# Side-chain swaps in a minibinder for bacterial phosphohistidine phosphatase

The target is a bacterial phosphohistidine phosphatase.

Target sequence: MKYIYFIRHAKAQKENYDQDLQRELSSSGKDDLKTMIYRIKDLEFKAQSIISSPARRCIKTAQKLCKSFSLKEKDIKIEKSFYDGNLEDVLNFIKELKESRVVLIMHNPLLQELCEYLAHIDLENFPTSAILCMQFDIKEFKDIKEHSGEIVFFDYPKSQENN

Starting binder sequence: MEELLRRLRELGVEIIFHRPDGSYVLVKFRAEDEKGKAFNQFVILRSEEKAREFIERLERGDPVTTLPPIDYRR

Co-folded model of the target and the binder:
């Protein structure tokens, strides 16, 4: 059984930055992550790896959440295709994963597109700070297929339900 | 909300996750494609109003996986 925790980064500060990659989390985004940490604390989430987009907002989100998955900040890995790739690029990356339980910190619209490709669902949106856990009845991630996933958890902070 | 969850279960819908305040329900149910092949469909009900509408559509026998968006992102 394979598991992916799909996470959209927390809300970031608006366009006061010269470079999009450097946008920081907003204060409301940080509060949203505290809310999500509280909501998942009793769900016994765990993972063996955590991979983030190179965007600062994704890295900061991963740093705030890694302990909730029994991981440390030093375990965070960077995957550039989460920022500048397409669906095929990210699917090819997923097929290379070796661990059975993985956290991915990503952006919309690609994150929502990926989840809707992997499971039978039409997501209304994928809010910032949302967490979606999907399980796959496969032996290796290289065998992952369209609509092969089952969603076992999805939640988000109420402050972001329209974002 | 407990009543809505009970009605969903009576209709054969599995509750995957719900918020205690009743503002959100993730459900799974058995669906069939046009060739009769069974698969698991997931639906997110983002309010009690949407949950009631979903239940009412199931009780009427209306298709719920192909309904027009209830103010979806489309």
């Amino acid at each position: 059984m394979k598991y992916i925790y799909f996470i959209r980064h927390a809300k970031a500060q608006k366009e006061n930055y010269d470079q999009d990659l450097q946008r920081e989390l907003s204060s409301s985004g940080k509060d949203d992550l505290k809310t999500m940490i509280y909501r998942i604390k009793d769900l016994e989430f765990k993972a063996q790896s955590i991979i983030s987009s190179p965007a600062r907002r994704c890295i900061k989100t991963a740093q705030k959440l890694c302990k909730s998955f029994s991981l440390k900040e030093k375990d965070i890995k960077i995957e550039k295709s989460f920022y500048d790739g397409n669906l095929e690029d990210v699917l090819n990356f997923i097929k290379e994963l070796k661990e059975s339980r993985v956290v991915l910190i990503m952006h919309n619209p690609l994150l929502q597109e990926l989840c809707e490709y992997l499971a039978h669902i039409d997501l209304e949106n994928f809010p910032t700070s949302a967490i979606l856990c999907m399980q796959f009845d496969i032996k290796e991630f290289k065998d992952i297929k369209e609509h092969s996933g089952e969603i076992v958890f999805f939640d988000y902070p109420k402050s972001q339900e329209n974002n | 909300m407990e009543e809505l969850l009970r009605r969903l279960r009576e209709l054969g819908v599995e509750i995957i996750f719900h918020r205690p305040d009743g503002s959100y329900v993730l459900v799974k149910f058995r669906a069939e494609d046009e060739k009769g092949k069974a698969f698991n469909q997931f639906v997110i009900l983002r309010s009690e109003e949407k949950a009631r509408e979903f239940i009412e559509r199931l009780e009427r026998g209306d298709p719920v996986t192909t309904l027009p968006p209830i103010d979806y992102r489309r």

Every structure here is a computed model of the two proteins together, and every binding outcome is a prediction from those models, not a measurement.

## F17Y

What happens when Phe17, on the binder's first strand, becomes tyrosine? The variant is predicted to bind better. Phenylalanine rests against target Phe153. Tyrosine keeps that contact and also reaches target Asp155, forming a hydrogen bond. The likely benefit is that the added hydroxyl finds a polar partner while the ring goes on packing. F17Y joins the working design, the best design so far.

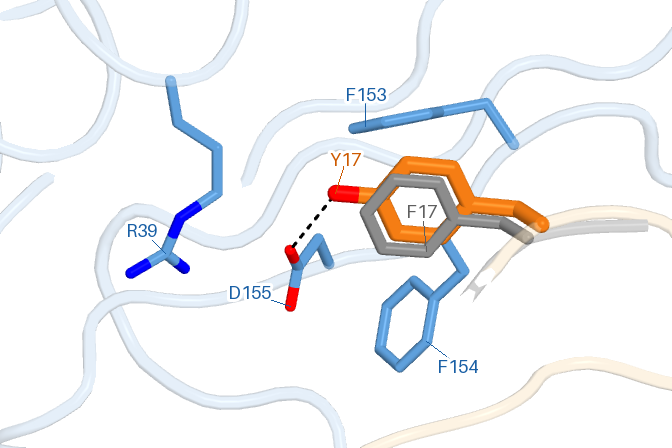
F17Y is shown with the old side chain in gray, the new one in orange, and target Arg39, Phe153, Phe154 and Asp155 in blue. Each close-up shows one of several predicted models, with close polar atoms joined by dashes; the description keeps to bonds found in a majority of the models.

## L26W/N40L

How does the binder fare with tryptophan at 26, on its second strand, and leucine at 40, on its third? The predicted effect is strongly negative. In the working design, Leu26 touches target Phe153 and Asn40 hydrogen-bonds to target Glu150. The variant cannot be placed reliably on the target. Tryptophan may be too bulky, and a leucine side chain cannot hydrogen-bond, so either could be responsible.

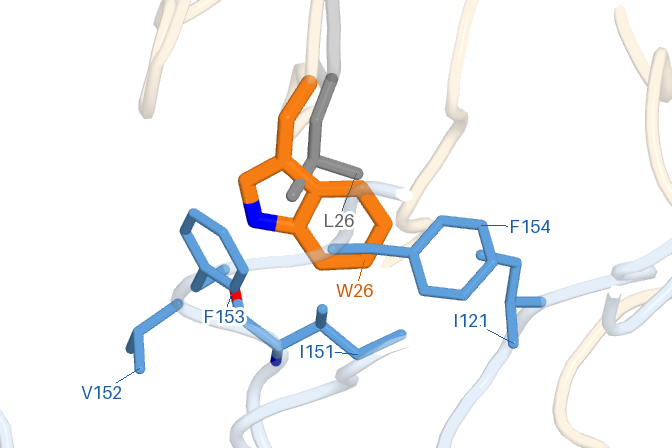
L26W is overlaid on the earlier design's pose, with target Ile121, Ile151, Val152, Phe153 and Phe154.

## Y24I/N40R

What if the binder's second-strand Tyr24 becomes isoleucine and Asn40 becomes arginine? This pair is predicted to bind far worse. Tyr24 lies against target Phe154 and Tyr156 and hydrogen-bonds to the Phe154 backbone, which isoleucine's side chain cannot do. Arginine might seem a natural partner for target Glu150, but it is much longer than asparagine. No dependable complex emerges to show which change matters.

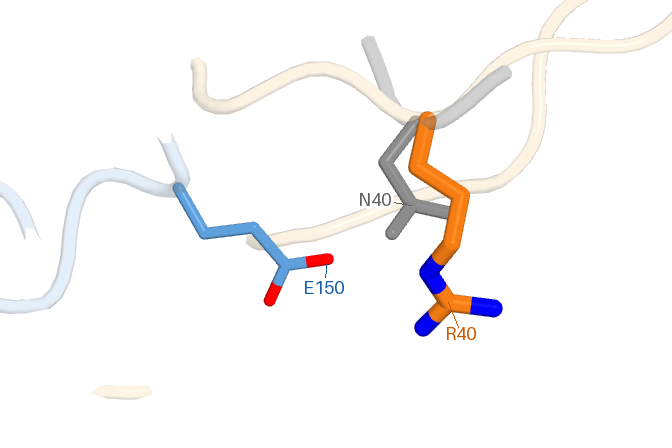
N40R is overlaid on the earlier design's pose, beside target Glu150.

## Y17F/F42S

What comes of returning binder position 17 to phenylalanine while changing Phe42 to serine? Predicted binding is far worse, with no settled pose. Phe42, on the third strand, pairs its backbone with target His120 and sets its ring against target Ile121, Glu150 and Ile151. Serine is too small to cover that surface. Tyr17's hydrogen bond also goes, but the starting design has a defined interface without it, which suggests that F42S does much of the damage.

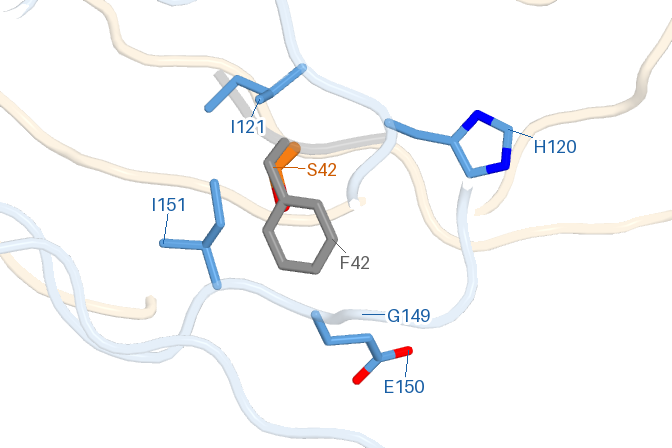
F42S appears with target His120, Ile121, Gly149, Glu150 and Ile151.

## Y17L

How does leucine compare with the binder's Tyr17? It is predicted to bind far worse, and the binder's placement becomes uncertain. Leucine is hydrophobic but has neither the ring that meets target Phe153 nor the hydroxyl that bonds to target Asp155. Hydrophobicity alone appears insufficient here.

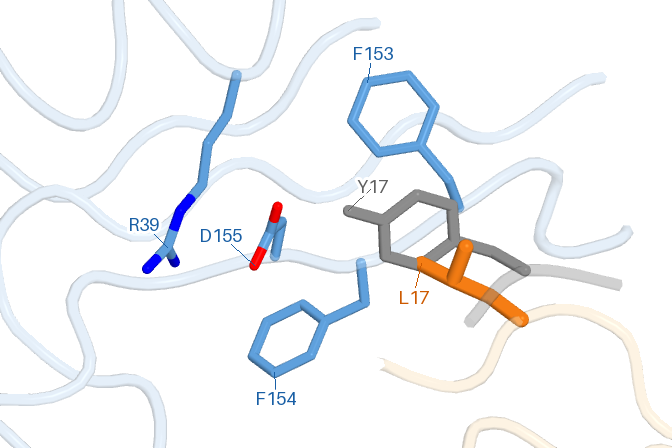
Y17L appears with target Arg39, Phe153, Phe154 and Asp155.

## Y17P

And what does proline do in place of Tyr17? The predicted effect is negative. Proline only grazes target Val152 and Phe153, and the binder shifts. Binder Ile16 leaves target Val152, while binder Arg19 loses its salt bridge to target Asp155.

In exchange, target Arg39 gains a backbone hydrogen bond from binder Arg19 and a salt bridge with binder Asp21, and the arginines' like charges separate. This rearrangement may explain why proline, usually a poor fit for strands, costs less than leucine. Tyr17 stays.

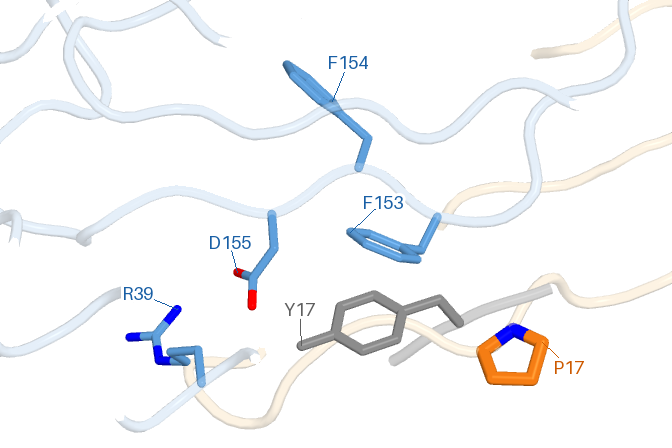
Y17P appears with target Arg39, Phe153, Phe154 and Asp155.

## N40Y/Q41L

What follows when the binder's neighboring Asn40 and Gln41 become tyrosine and leucine? The design is predicted to bind much worse. Asn40 hydrogen-bonds to target Glu150, while Gln41 touches target His120 and bonds to its backbone. Replacing both amides plausibly removes links that position the third strand, though the variant gives no trustworthy pose to confirm this.

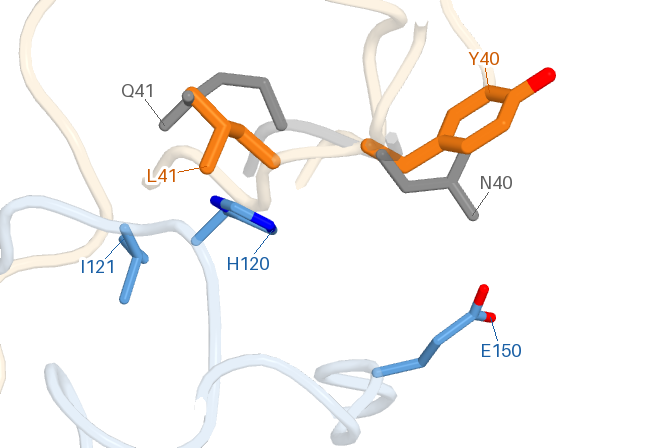
N40Y/Q41L is overlaid on the earlier design's pose, with target His120, Ile121 and Glu150.

## S23P/L26M

How does the binder respond to proline at loop position 23 and methionine at 26? The pair has a large negative predicted effect and leaves the docking unresolved. Ser23 has no lasting target contact, but proline could distort the loop leading into the second strand. Flexible methionine might also fit target Phe153 less snugly than Leu26. The trial does not separate these possibilities.

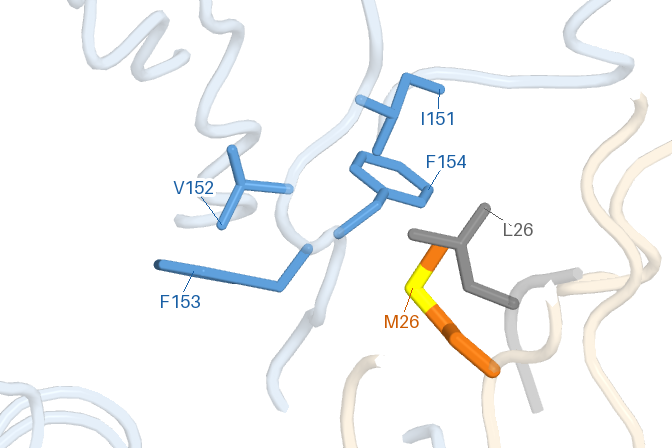
L26M appears with target Ile151, Val152, Phe153 and Phe154.

## N40T

What does threonine alone do at binder position 40? It is predicted to bind worse. Asparagine's hydrogen bond to target Glu150 disappears, and threonine merely brushes target His120. Binder Gln41 also loses its bond to the His120 backbone, although binder Ile70 now touches that histidine. Being polar is apparently not enough, and asparagine's reach and shape probably matter.

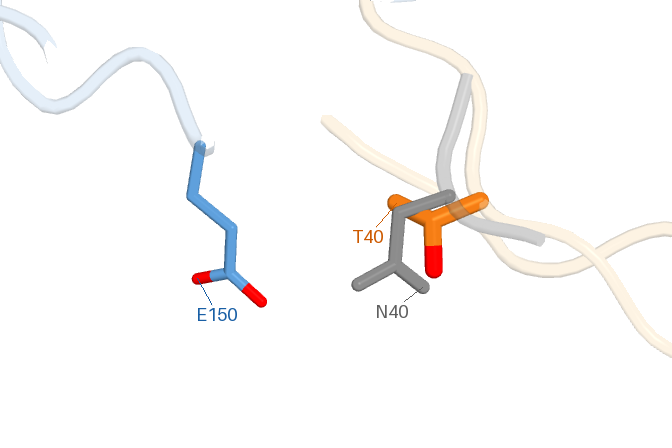
N40T appears beside target Glu150.

## S23K/F39L

What if binder Ser23 becomes lysine and Phe39, on the third strand, becomes leucine? The predicted effect is sharply negative. Phe39 lies against target His120, where a flat ring may fit better than branched leucine. Lysine adds a charge at a loop position with no steady partner. Without a reliable model of the complex, neither swap can be singled out.

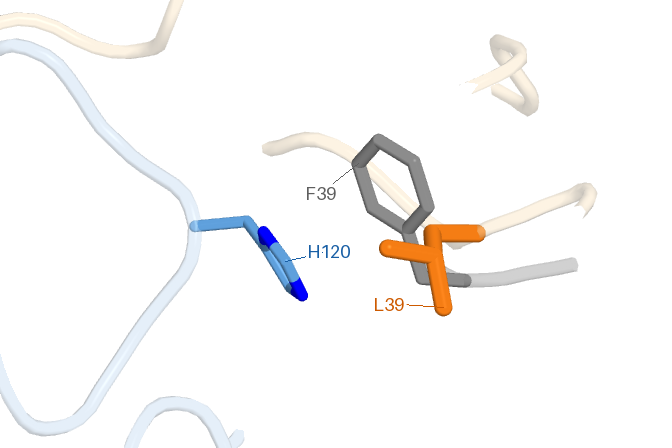
F39L is overlaid on the earlier design's pose, beside target His120.

## R19S

What is the effect of shortening the binder's first-strand Arg19 to serine? The variant is predicted to bind worse. Arg19 sits near the like charge of target Arg39, but it also packs against target Asp155, forms a salt bridge with it and hydrogen-bonds to the backbone of target Tyr156. Serine holds no steady contact, and the binder moves. Arginine's attractions seem to outweigh the nearby repulsion.

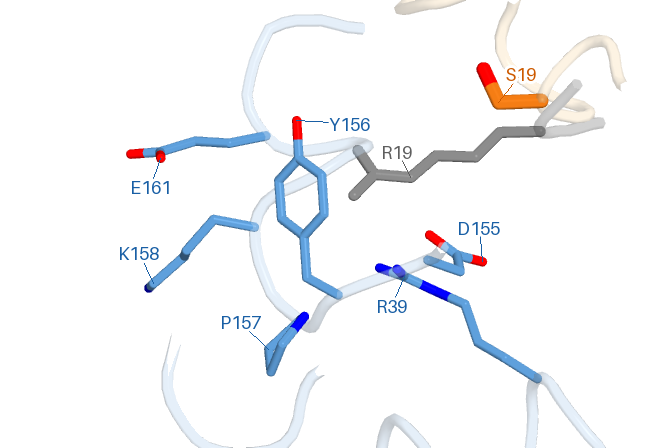
R19S appears with target Arg39, Asp155, Tyr156, Pro157, Lys158 and Glu161.

## L26Y/I44M

How do tyrosine at binder position 26 and methionine at 44 perform? Together they are predicted to bind far worse, and no clear binding arrangement remains. Leu26 meets target Phe153, and Ile44, on the third strand, meets target Ile121 and Phe154. Tyrosine could crowd this hydrophobic patch, while methionine gives up the branching that suits isoleucine to a strand.

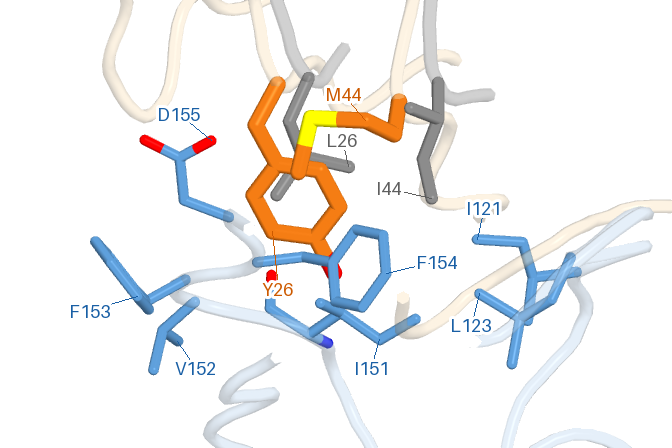
L26Y/I44M is overlaid on the earlier design's pose, with target Ile121, Leu123 and Ile151 through Asp155.

## L26K/F39Y

What about lysine for the binder's Leu26, with tyrosine for its Phe39? Predicted binding is much worse, and the pose is uncertain. Lysine would bring a charge to the nonpolar contact with target Phe153, which is usually costly. Tyrosine keeps a ring for target His120 and looks milder, but it is not tested alone.

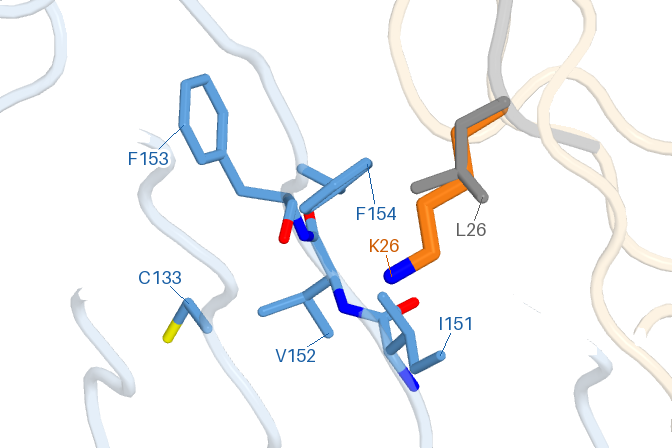
L26K is overlaid on the earlier design's pose, with target Cys133 and Ile151 through Phe154.

## F39L/F42W

What happens when binder Phe39 becomes leucine and Phe42 becomes tryptophan? A strongly negative effect is predicted, with no convincing placement of the binder. One swap removes the ring beside target His120, and the other enlarges the ring against target Ile121, Glu150 and Ile151. Lost packing, crowding or both could account for this. The working design still carries only F17Y.

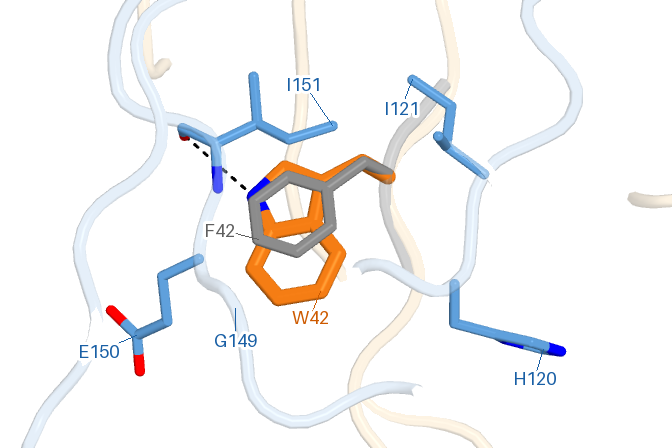
F42W appears with target His120, Ile121, Gly149, Glu150 and Ile151.

## S23H/R46F

What comes of changing the binder's loop residues Ser23 and Arg46 to histidine and phenylalanine? This variant is predicted to bind better. Arg46 hydrogen-bonds to the backbone of target Leu123 and Asn125, whereas Phe46 nestles among target Glu124, Asn125, Pro127, Phe154 and Tyr156. The proline and aromatic rings there plausibly suit a phenyl group. Unlike serine, His23 engages the target's tail, pairing backbones with Ser159, bonding to the Gln160 backbone and touching Gln160, Glu161 and Asn162.

The binder also shifts. Its Tyr24 takes over from Tyr17 in hydrogen-bonding to target Asp155, and its Arg19 loses the bond to target Tyr156 while coming against target Arg39. Either swap may drive the gain, and both enter the working design.

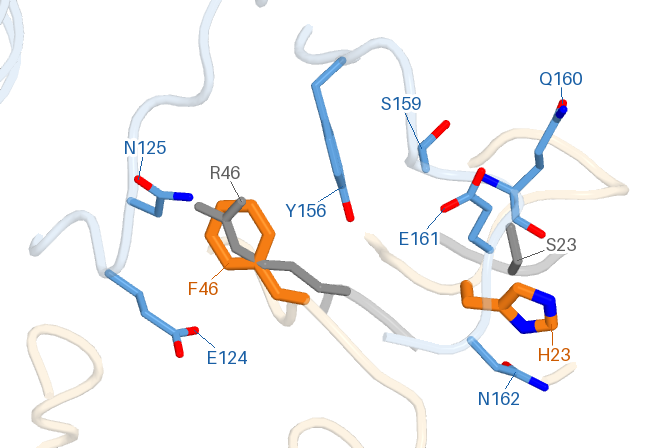
S23H/R46F appears with target Glu124, Asn125, Tyr156 and Ser159 through Asn162.

## Y24V/Y72F

How does the binder fare with valine for Tyr24 and phenylalanine for loop residue Tyr72? It is predicted to bind far better. Val24 still packs against target Phe154, Asp155 and Tyr156, but gives up tyrosine's hydrogen bonds and its contact with target Ser159. Binder Tyr17 regains its hydrogen bond to Asp155 and touches Phe154, and binder Arg19 packs against Asp155.

A compact, strand-favoring valine may let these neighbors settle. Position 72 has no steady target contact before or after, so contacts cannot explain any part it plays. Both swaps are kept, with their separate contributions unknown.

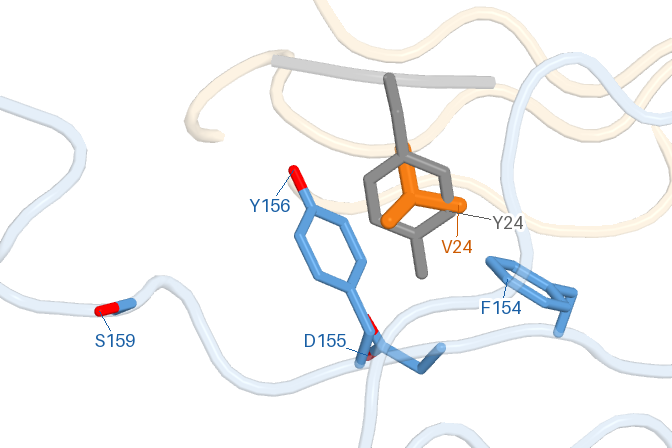
Y24V appears with target Phe154, Asp155, Tyr156 and Ser159.

## V24R/F39L

What if the binder's Val24 becomes arginine and Phe39 becomes leucine? The predicted effect is large and negative, and the complex is left poorly defined. Arginine could in principle pair with target Asp155, but may be too long for valine's place by target Phe154 and Tyr156. Leucine again removes the ring next to target His120, so the cause is ambiguous. Neither swap is kept.

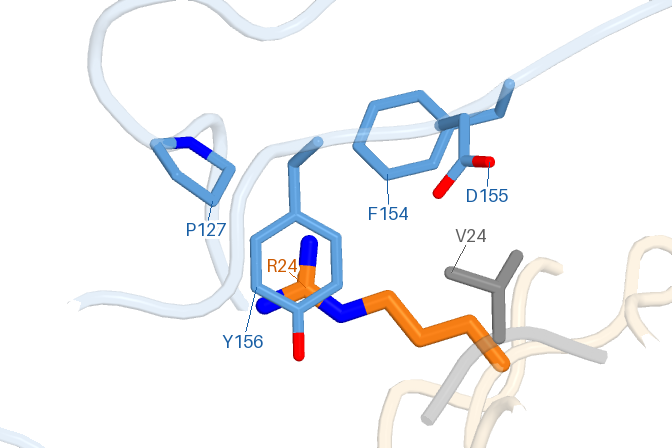
V24R is overlaid on the earlier design's pose, with target Pro127, Phe154, Asp155 and Tyr156.

## F17Y/S23H/Y24V/R46F/Y72F

The best design overall carries these five swaps and is predicted to bind far better than the start, with a confidently modeled interface.

Final binder sequence: MEELLRRLRELGVEIIYHRPDGHVVLVKFRAEDEKGKAFNQFVILFSEEKAREFIERLERGDPVTTLPPIDFRR

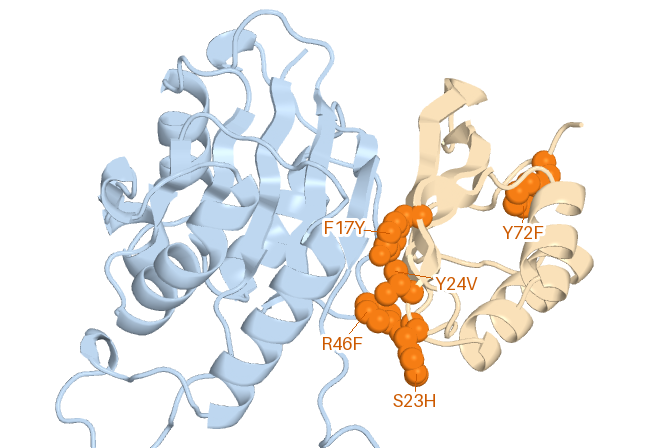
The whole final complex shows the target in pale blue and the binder in pale orange, with side chains that differ from the start as orange spheres.

Along the target's strand from Glu150 to Asp155, the predictions favor hydrophobic packing flanked by polar partners for those two acids. Near target Asp155, that means tyrosine at binder position 17 and arginine at 19. At target Glu150, it means binder Asn40, alongside a salt bridge from the untested Lys28. Compact nonpolar side chains at binder positions 24 and 26 supply packing, as does the untested Ile16.

Along the target's loop from His120 to Pro127, the favored binder has Phe39 and Gln41 against His120, Phe42 and Ile44 against Ile121, and Phe46 spanning Pro127, Phe154 and Tyr156. Binder His23 ends up by target Tyr156 and Lys158, so its earlier contacts farther along the tail seem dispensable.

The predictions argue most directly against leucine or proline at binder position 17, serine at 19 and threonine at 40. Every variant that replaces the binder's Leu26, Phe39 or Phe42 is also predicted to bind far worse. Those results all come from paired swaps, but the cautious choice is to keep leucine at 26 and phenylalanine at 39 and 42.